Side-chain variants of a nanobody designed against RsmD

The target was the 16S rRNA (guanine(966)-N(2))-methyltransferase RsmD from Verrucomicrobiae, with the sequence: MRVITGLAGGQPLKVPRSLTRPTTDRVREAVFSSLGDLVSGARVLDLYAGSGALGIESLSRGAASVLFVEESTTACRIIEENLLSTRLAGGMVRPGRVSQILRSLPSSPGFDLIFADPPYARGPEEREELKTLLETPTLPTLLRPGGCFVLESWSKSRLPPAPVWHSLRERRYGETLVTYLALAKDQVPGEGDSSDSP

The starting nanobody, numbered sequentially rather than by an antibody scheme, was: ELQLVESGGGLVQAGGSLTVSCAASGFTIGNSIMGWSRQAPGKERELVAGINGIILIQYADTVKGRFTISRDNAKNTLYLQMNSLKPEDTAMYYCARLRRGDLTDVRNIMYWGQGTQVTVSG

Predicted starting complex, target first:
């Protein structure tokens, strides 16, 4: 696993041995190509951060800051080692469960980008766990105007309905589904991509 | 060498429709935050529609339900389809590249083209 582009492009990243499905370089490249101008100067929240690959890629591409939320002490240490070796500034590691940390975060100033790659087991129970995450009351309060919530899940799952969220874009990469979410109150009918859309 | 070139403006009767276009060069609109602004004589500039790389779309309340922003990434072209046009829609329309943030906030405009005039009679 490596940083793909930017200030630390090409540098290797350590991965926790316990990480059962690390995000591939292909998926990260596709995600950041889609995000484009949204990354530079952004305040980023990386939930279930793992190795920190998503947040670190954000910093390498010019994000202003990343808060990494990770429960595993070993994974938190690896994120800090990766930040040191890449010499990227603006990263902060917050150890703890995502559910607990989300309750403690202030809604101001909020985040421009939120990533989540939850380690839910593949199968029918994933849908209920995704529903719990999507219905977390504080989560929509953390997203700034024009911001995006990027959620990774199993490609065979359908996301449960969540009235607060609107799915802007879905992309499948092997067994990974990437969903780009916005606040439903901020989205209007008539999405405008041309014949080149999904 | 960045350019935004608007076209397709003209005179149209109230209740009519018109599509304006913006050809972009020097950058890829598919990865960019783009919008349409307008300015009528004696009025402040207004951002009426915006779209970002992941297809978040926002409209000003004054045009919601009547205007549709879209893009063609293969042609690197941004569009604004305007339906049910009213005389108060008469303005110079500008294609714009935006910085991150609220897609209807004029303070987020980075730069814009020379514009295309839309005149709604009646």
């Amino acid at each position: 696993m490596r940083v793909i582009t930017g200030l630390a492009g090409g540098q290797p990243l350590k991965v926790p041995r316990s990480l059962t499905r690390p995000t591939t370089d292909r998926v990260r490249e596709a995600v950041f190509s889609s995000l484009g101008d949204l990354v530079s100067g952004a305040r980023v929240l990386d939930l279930y951060a793992g190795s920190g690959a998503l947040g670190i890629e954000s910093l390498s591409r010019g994000a202003a800051s990343v808060l990494f939320v990770e429960e595993s002490t070993t994974a938190c240490r690896i994120i800090e080692e990766n930040l040191l070796s890449t010499r990227l500034a603006g990263g902060m590691v917050r150890p703890g469960r995502v559910s607990q940390i989300l309750r403690s975060l202030p809604s101001s100033p909020g985040f421009d980008l939120i990533f989540a790659d939850p380690p839910y087991a593949r199968g029918p129970e994933e849908r209920e766990e995704l529903k719990t995450l999507l219905e977390t009351p504080t989560l929509p309060t953390l997203l700034r105007p024009g911001g995006c919530f990027v959620l990774e899940s199993w490609s065979k799952s359908r996301l449960p309905p969540a009235p607060v969220w609107h799915s802007l874009r879905e992309r499948r990469y092997g067994e990974t589904l990437v969903t780009y979410l916005a606040l439903a109150k901020d989205q209007v009918p008539g999405e405008g991509d041309s014949s080149d859309s999904p | 060498e960045l350019q935004l070139v608007e076209s397709g403006g003209g005179l149209v009767q109230a209740g009519g429709s018109l599509t304006v276009s913006c050809a972009a060069s020097g950058f890829t609109i598919g990865n960019s935050i783009m919008g349409w602004s307008r300015q009528a004589p004696g009025k402040e500039r207004e951002l009426v529609a915006g779209i970002n790389g992941i297809i978040l779309i926002q409209y000003a309340d004054t045009v919601k339900g009547r205007f549709t922003i879209s893009r063609d990434n293969a042609k690197n072209t941004l569009y604004l389809q305007m339906n049910s046009l009213k005389p108060e829609d008469t303005a110079m329309y500008y294609c714009a590249r935006l910085r991150r943030g609220d897609l209807t906030d004029v303070r987020n405009i980075m730069y814009w083209g020379q514009g295309t005039q839309v005149t709604v009679s009646g």

All structures and binding outcomes described here were predicted by computation, and none was measured in an experiment.

The first variant changed glutamine 58 to asparagine in CDR2, and it underperformed the starting baseline in silico. Gln58 had rested against the target's Asp186 and hydrogen-bonded to its backbone, whereas the variant could not be placed reliably on the target. Asparagine carries the same amide on a chain one carbon shorter, so it may have lacked the reach for that bond.

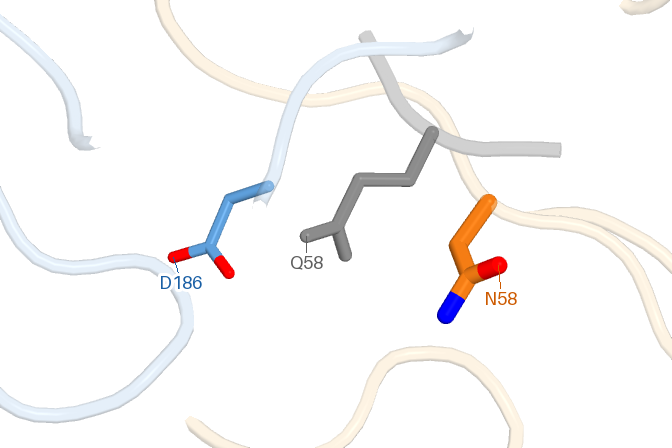
Glutamine 58 to asparagine beside target Asp186, with the old side chain in gray, the new one in orange and the target in blue. Only one of the repeated predictions is pictured each time, with dashes for its possible hydrogen bonds; some don't hold up in repeat predictions, and the text doesn't count them.

Two CDR2 edits, leucine 56 to isoleucine and isoleucine 57 to serine, were together predicted to weaken binding. In the baseline, Leu56 lay against the target's Gly146 and Leu168, while Ile57 touched Glu191 and made a backbone hydrogen bond to Gln187. The variant had no dependable pose. Either the altered branching at 56 or the loss of nonpolar surface at 57 could have been responsible.

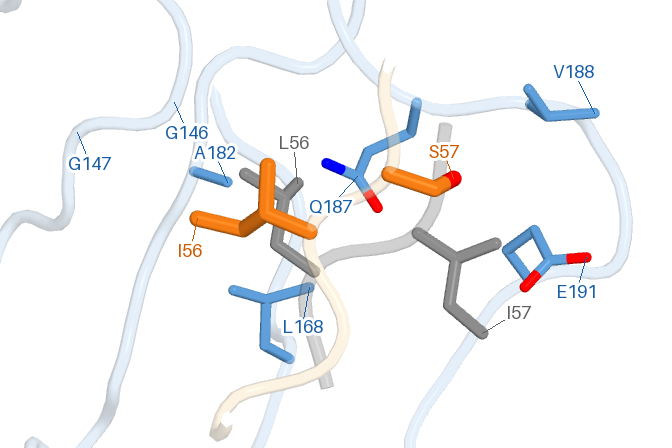
Leucine 56 to isoleucine and isoleucine 57 to serine, with target Gly146, Leu168, Gln187 and Glu191.

With aspartate 102 to tryptophan in CDR3, the modelled interface deteriorated. Asp102 had sat against Pro145 in a target loop. Although an indole ring can stack well on proline, the variant's placement was uncertain, which suggested that so large a group was hard to accommodate here.

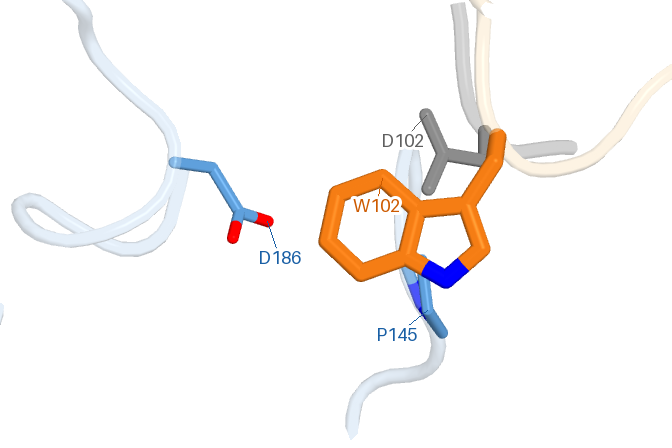
Aspartate 102 to tryptophan, with target Pro145 and Asp186.

Changing serine 32 to glutamine in CDR1 was predicted to diminish binding. Ser32 had only grazed the target's Asp37, and no trustworthy pose emerged for the variant, so the contacts did not explain the result. The starting design remained the baseline.

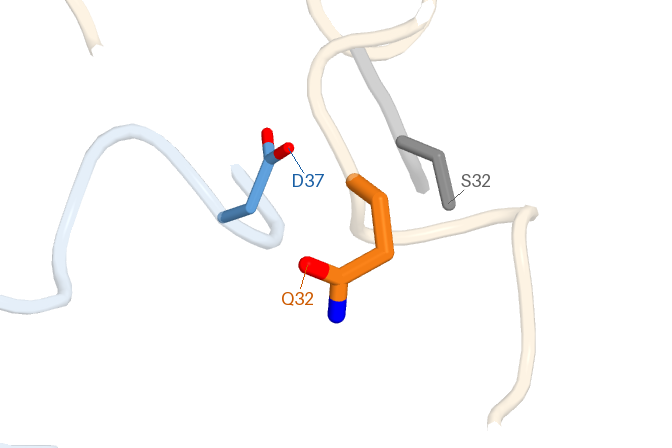
Serine 32 to glutamine, next to target Asp37.

The edit of isoleucine 55 to glycine in CDR2 was predicted to strengthen binding greatly, and this variant became the baseline. Ile55 had pressed against the target's Asp193, whereas Gly55 only brushed Leu168, Arg169, Gln187 and Asp193. Such light contacts were unlikely to account for the gain. Removing a hydrophobic group from beside a carboxylate may have relieved a poor match, or glycine may have allowed the loop a backbone shape that isoleucine resists.

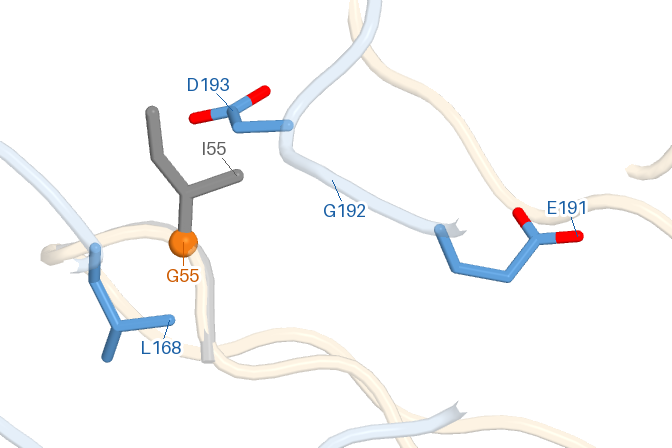
Isoleucine 55 to glycine, with target Leu168, Glu191, Gly192 and Asp193.

A variant carrying isoleucine 33 to histidine in CDR1 underperformed by a wide margin in silico. Ile33 had made a backbone hydrogen bond to the target's Asp37 and nestled against both Asp37 and Leu38. With histidine, the binding arrangement was unresolved. A flat, polar ring was probably a poor substitute for an aliphatic chain beside that leucine.

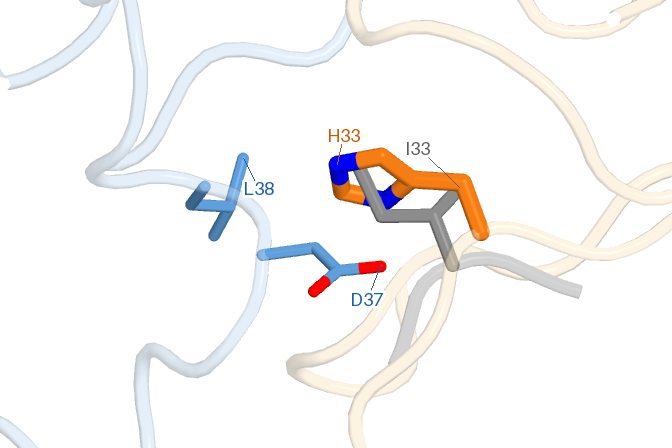
Isoleucine 33 to histidine, with target Asp37 and Leu38.

When asparagine 31 to threonine in CDR1 was combined with isoleucine 54 to leucine in CDR2, the modelled interface improved, and both edits were carried forward. Thr31 kept the backbone-to-backbone hydrogen bond with the target's Asp37 but gave up the asparagine's bond to the Ser33 backbone and its contact with Gly36. Leu54 occupied the same largely nonpolar target patch as isoleucine, formed by Ser34, Leu38, Cys148, Leu168 and Tyr180, and also reached Arg169. Leucine may have fitted this patch better, but the effects of the two edits could not be separated.

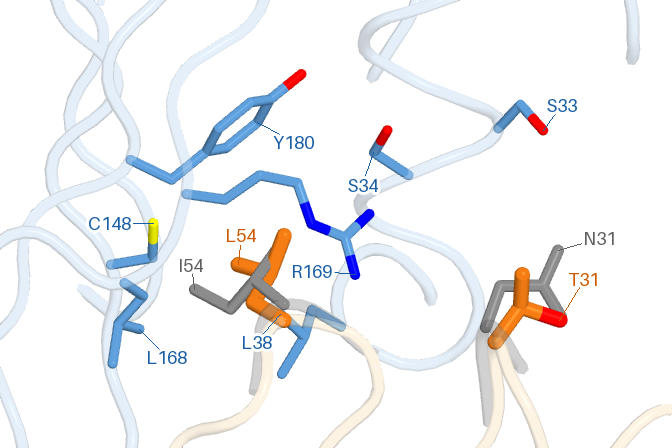
Isoleucine 54 to leucine and asparagine 31 to threonine, with target Ser33, Ser34, Leu38, Cys148, Leu168, Arg169 and Tyr180.

Pairing leucine 56 to isoleucine with aspartate 102 to tyrosine was predicted to diminish binding sharply. Leu56 had contacted the target's Gly146, Leu168 and Gln187, while Asp102 by now only skimmed Pro145. The variant could not be positioned with any certainty. Both edits echoed earlier unfavorable variants, one by repeating isoleucine at 56 and the other by putting an aromatic ring at 102, so neither could be singled out.

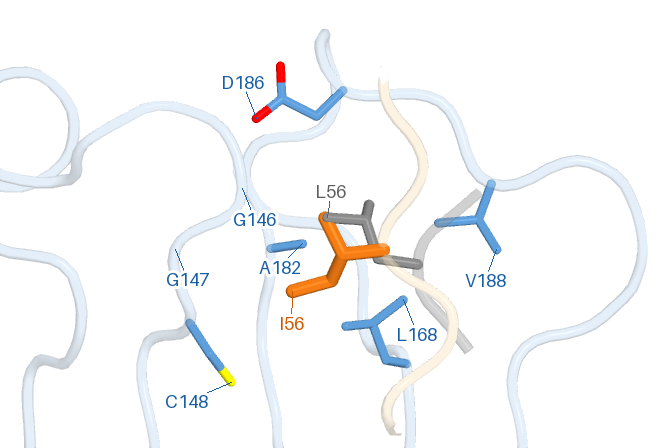
Leucine 56 to isoleucine, with target Gly146, Cys148, Leu168, Ala182 and Asp186.

Tyrosine 59 to threonine, at the end of CDR2, left predicted binding essentially unchanged and was not retained. A glancing contact with the target's Glu191 gave way to an equally faint one with Val188, and the binder's Ile57 gained a backbone-to-backbone hydrogen bond with that valine. The aromatic ring appeared to contribute little.

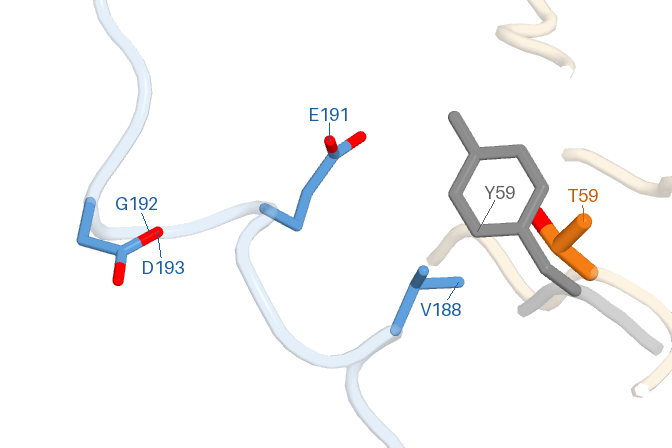
Tyrosine 59 to threonine, with target Val188, Glu191, Gly192 and Asp193.

The variant with arginine 97 to lysine in CDR3 performed on a par with the baseline in silico. Both side chains formed a salt bridge with the target's Asp37, which suggested that either positive group could serve. Arginine was kept.

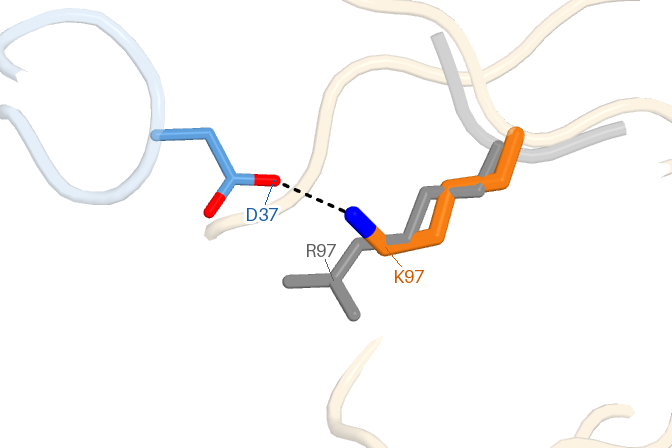
Arginine 97 to lysine, beside target Asp37.

After the edit of glycine 53 to tryptophan in CDR2, the modelled interface deteriorated severely. Gly53 had hydrogen-bonded through its backbone to the target's Arg169, and the variant yielded no credible pose. With the binder's main chain so close to the target, there was probably too little room for an indole.

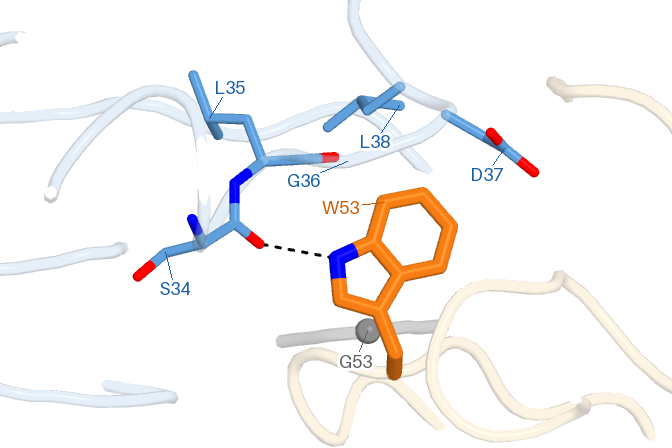
Glycine 53 to tryptophan, with the target stretch from Ser34 to Leu38.

At the neighboring position, asparagine 52 to tryptophan was predicted to weaken binding considerably. Asn52 had lightly touched the target's Leu38 and Gly146. Trp52 made fuller contact with Gly146, but the binder's Leu54 parted from target Leu38, and its Arg100 from target Gly41 and Ala42. The large ring seemed to gain local contact at the cost of unseating parts of both CDR2 and CDR3.

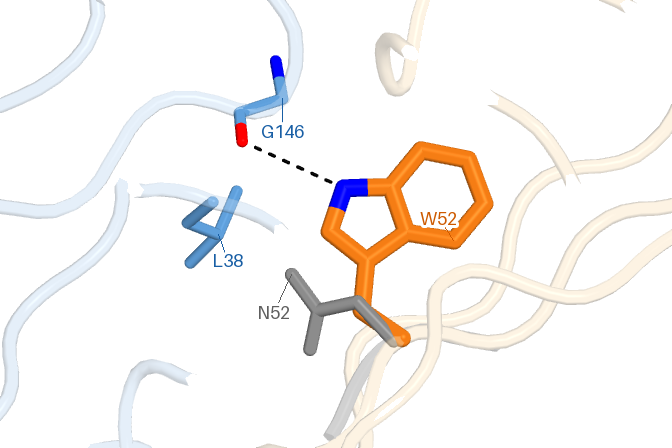
Asparagine 52 to tryptophan, with target Leu38 and Gly146.

Threonine 31 to aspartate gave a variant that underperformed in silico. The backbone-to-backbone hydrogen bond with the target's Asp37 was lost, leaving only a marginal contact with that residue. Repulsion between the two carboxylates was a plausible cause, since a side chain can disturb a main-chain bond without taking part in it.

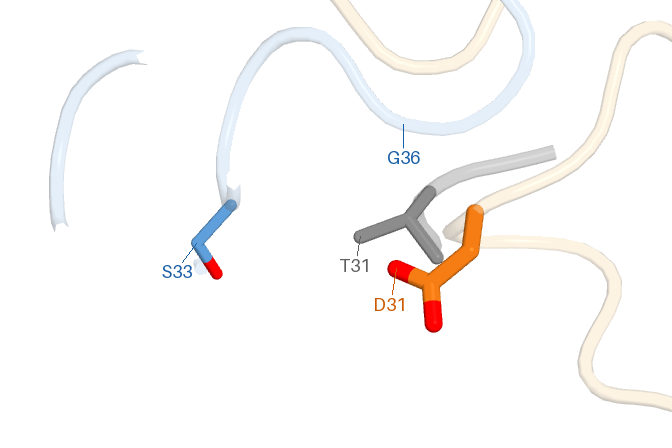
Threonine 31 to aspartate, with target Ser33 and Gly36.

Isoleucine 33 to tyrosine, made together with tyrosine 59 to asparagine, was predicted to diminish binding. Tyr33 still lay against the target's Asp37 and Leu38 and bonded to the Gly146 backbone, but its own backbone no longer bonded to Asp37. Asn59 grazed target Val188 instead of Glu191. Elsewhere, the binder's Ser32 and Ile57 gained hydrogen bonds to target Asp37 and Gln187, respectively, and its Gln58 gained contact with Asp186, while its Leu54 lost contact with Leu38. The added interactions apparently did not make up for those lost, although neither edit was tested alone.

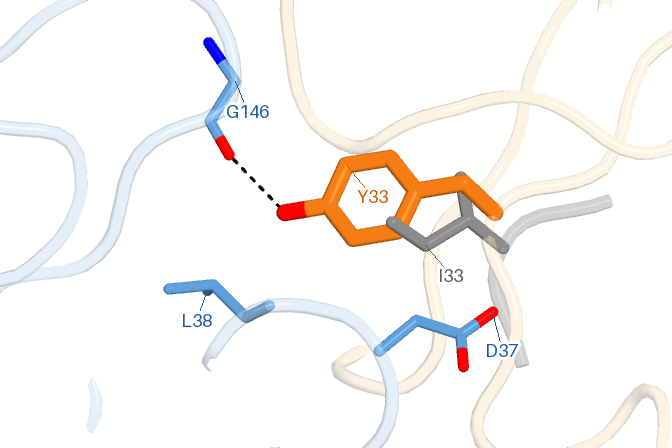
Isoleucine 33 to tyrosine, with target Asp37, Leu38 and Gly146.

The combination of asparagine 52 to isoleucine and leucine 56 to isoleucine heavily underperformed the baseline in silico. Ile52 sat more firmly than asparagine against the target's Leu38 and Gly146, and Ile56 kept Gly146 and Leu168 while exchanging Gln187 for Ala182. The binder's Ile57 also gained contact with target Glu191, and its Arg100 a hydrogen bond to the Leu38 backbone. However, binder residues Ile33 and Leu54 both lost contact with Leu38, and Gly53 lost its bond to target Arg169. Isoleucine branches close to the main chain, and either new residue may have distorted the loop enough to displace these contacts.

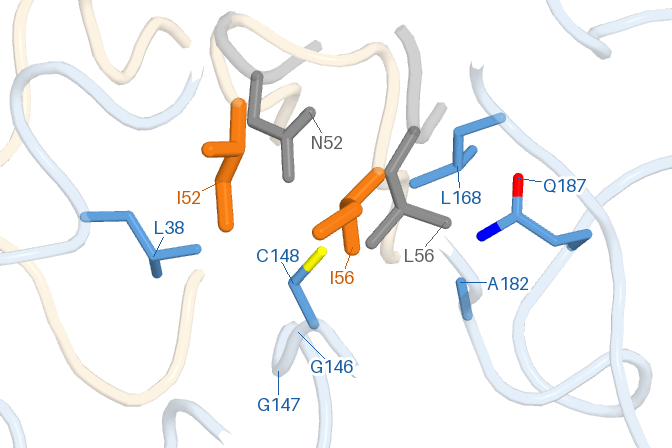
Leucine 56 to isoleucine and asparagine 52 to isoleucine, with target Leu38, Gly146, Leu168, Ala182 and Gln187.

With tyrosine 59 to serine, the modelled interface held steady, and tyrosine stayed in the baseline. Like threonine, serine traded a faint contact with the target's Glu191 for one with Val188, while the binder's Ile57 gained a main-chain hydrogen bond to Val188. This supported the view that position 59 did not need a large side chain.

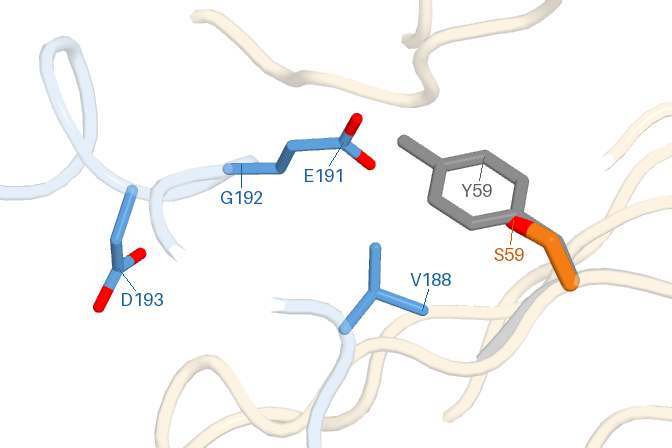
Tyrosine 59 to serine, with target Val188, Glu191, Gly192 and Asp193.

Changing glycine 53 to proline was predicted to boost binding, and the variant became the new baseline. Pro53 preserved the backbone hydrogen bond to the target's Arg169 and added contacts with Leu35 and Leu38. Its compact, nonpolar ring probably filled a space that glycine left empty and tryptophan overfilled, and it may also have stiffened the loop in a suitable shape.

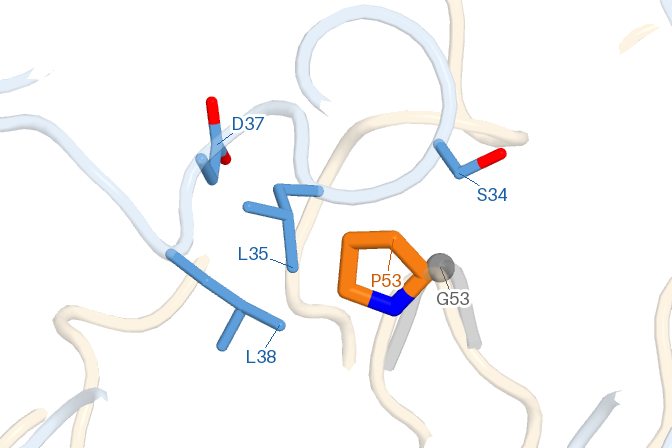
Glycine 53 to proline, with target Ser34, Leu35, Asp37 and Leu38.

Threonine 31 to histidine made no appreciable difference to predicted binding and was not adopted. His31 kept the backbone-to-backbone hydrogen bond with the target's Asp37 and added a bond to the Ser33 backbone, like the one asparagine had made. The bond to Asp37 thus appeared to matter more than the one to Ser33.

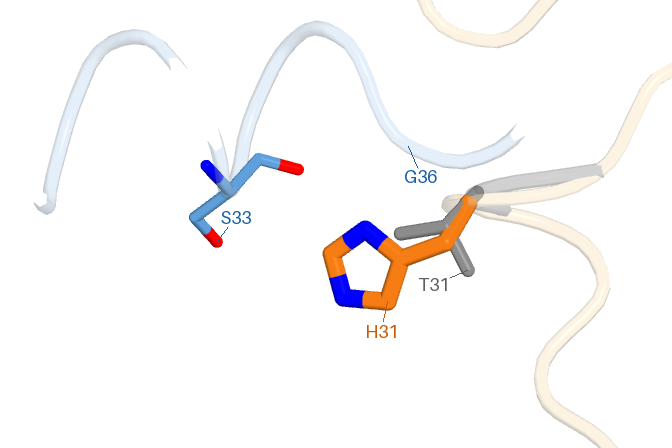
Threonine 31 to histidine, with target Ser33 and Gly36.

The best design overall carried asparagine 31 to threonine, glycine 53 to proline, isoleucine 54 to leucine and isoleucine 55 to glycine. It far outperformed the starting design in silico, and its interface was predicted with confidence. Its sequence was: ELQLVESGGGLVQAGGSLTVSCAASGFTIGTSIMGWSRQAPGKERELVAGINPLGLIQYADTVKGRFTISRDNAKNTLYLQMNSLKPEDTAMYYCARLRRGDLTDVRNIMYWGQGTQVTVSG

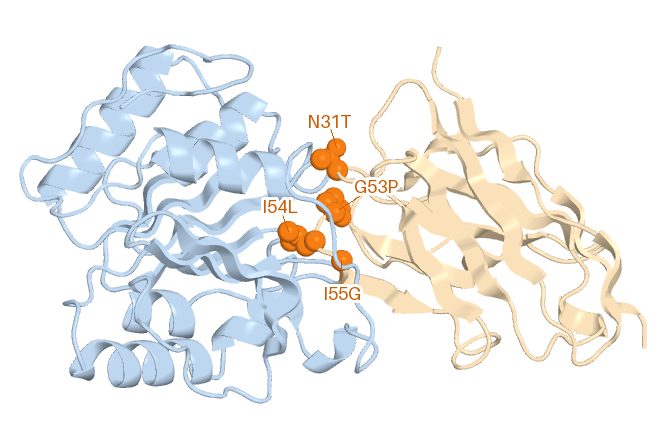
The whole final complex, with the target in pale blue, the binder in pale orange and the side chains that differ from the start as orange spheres.

Taken together, the predictions favored a binder that covered the nonpolar surface around the target's Leu35, Leu38, Cys148, Leu168 and Tyr180 with aliphatic side chains of modest size. On the binder, this meant isoleucine at 33, proline at 53 and leucine at 54 and 56, with asparagine retained at 52 and glycine preferred to isoleucine at 55. The case for each leucine rested on paired edits, but every variant seen to lose the contact between binder Leu54 and target Leu38 underperformed in silico.

Around this core, the favored models met the target's acidic loops with hydrogen bonds and positive charge. Target Asp37 was held by the binder's backbone at 31 and 33 and by a basic residue at 97, either arginine or lysine. Threonine and histidine served about equally at binder position 31, and glutamine at 58 reached the backbone of target Asp186. In the final model, the binder's Arg100 formed a salt bridge with target Asp112, and its framework Arg71 formed one with Asp193 despite lying near the like charge of target Arg169, although neither binder residue was varied. Position 59 tolerated small polar side chains.

The predictions argued against tryptophan at binder positions 52, 53 and 102, histidine at 33, aspartate at 31, glutamine at 32 and the shorter amide at 58. With less certainty, because they appeared only in pairs, they also disfavored isoleucine at 52 or 56, tyrosine at 33 or 102, and serine at 57. Above all, they favored keeping the backbone bonds to target Asp37 and Arg169 and the packing around Leu38 over adding contacts at their expense.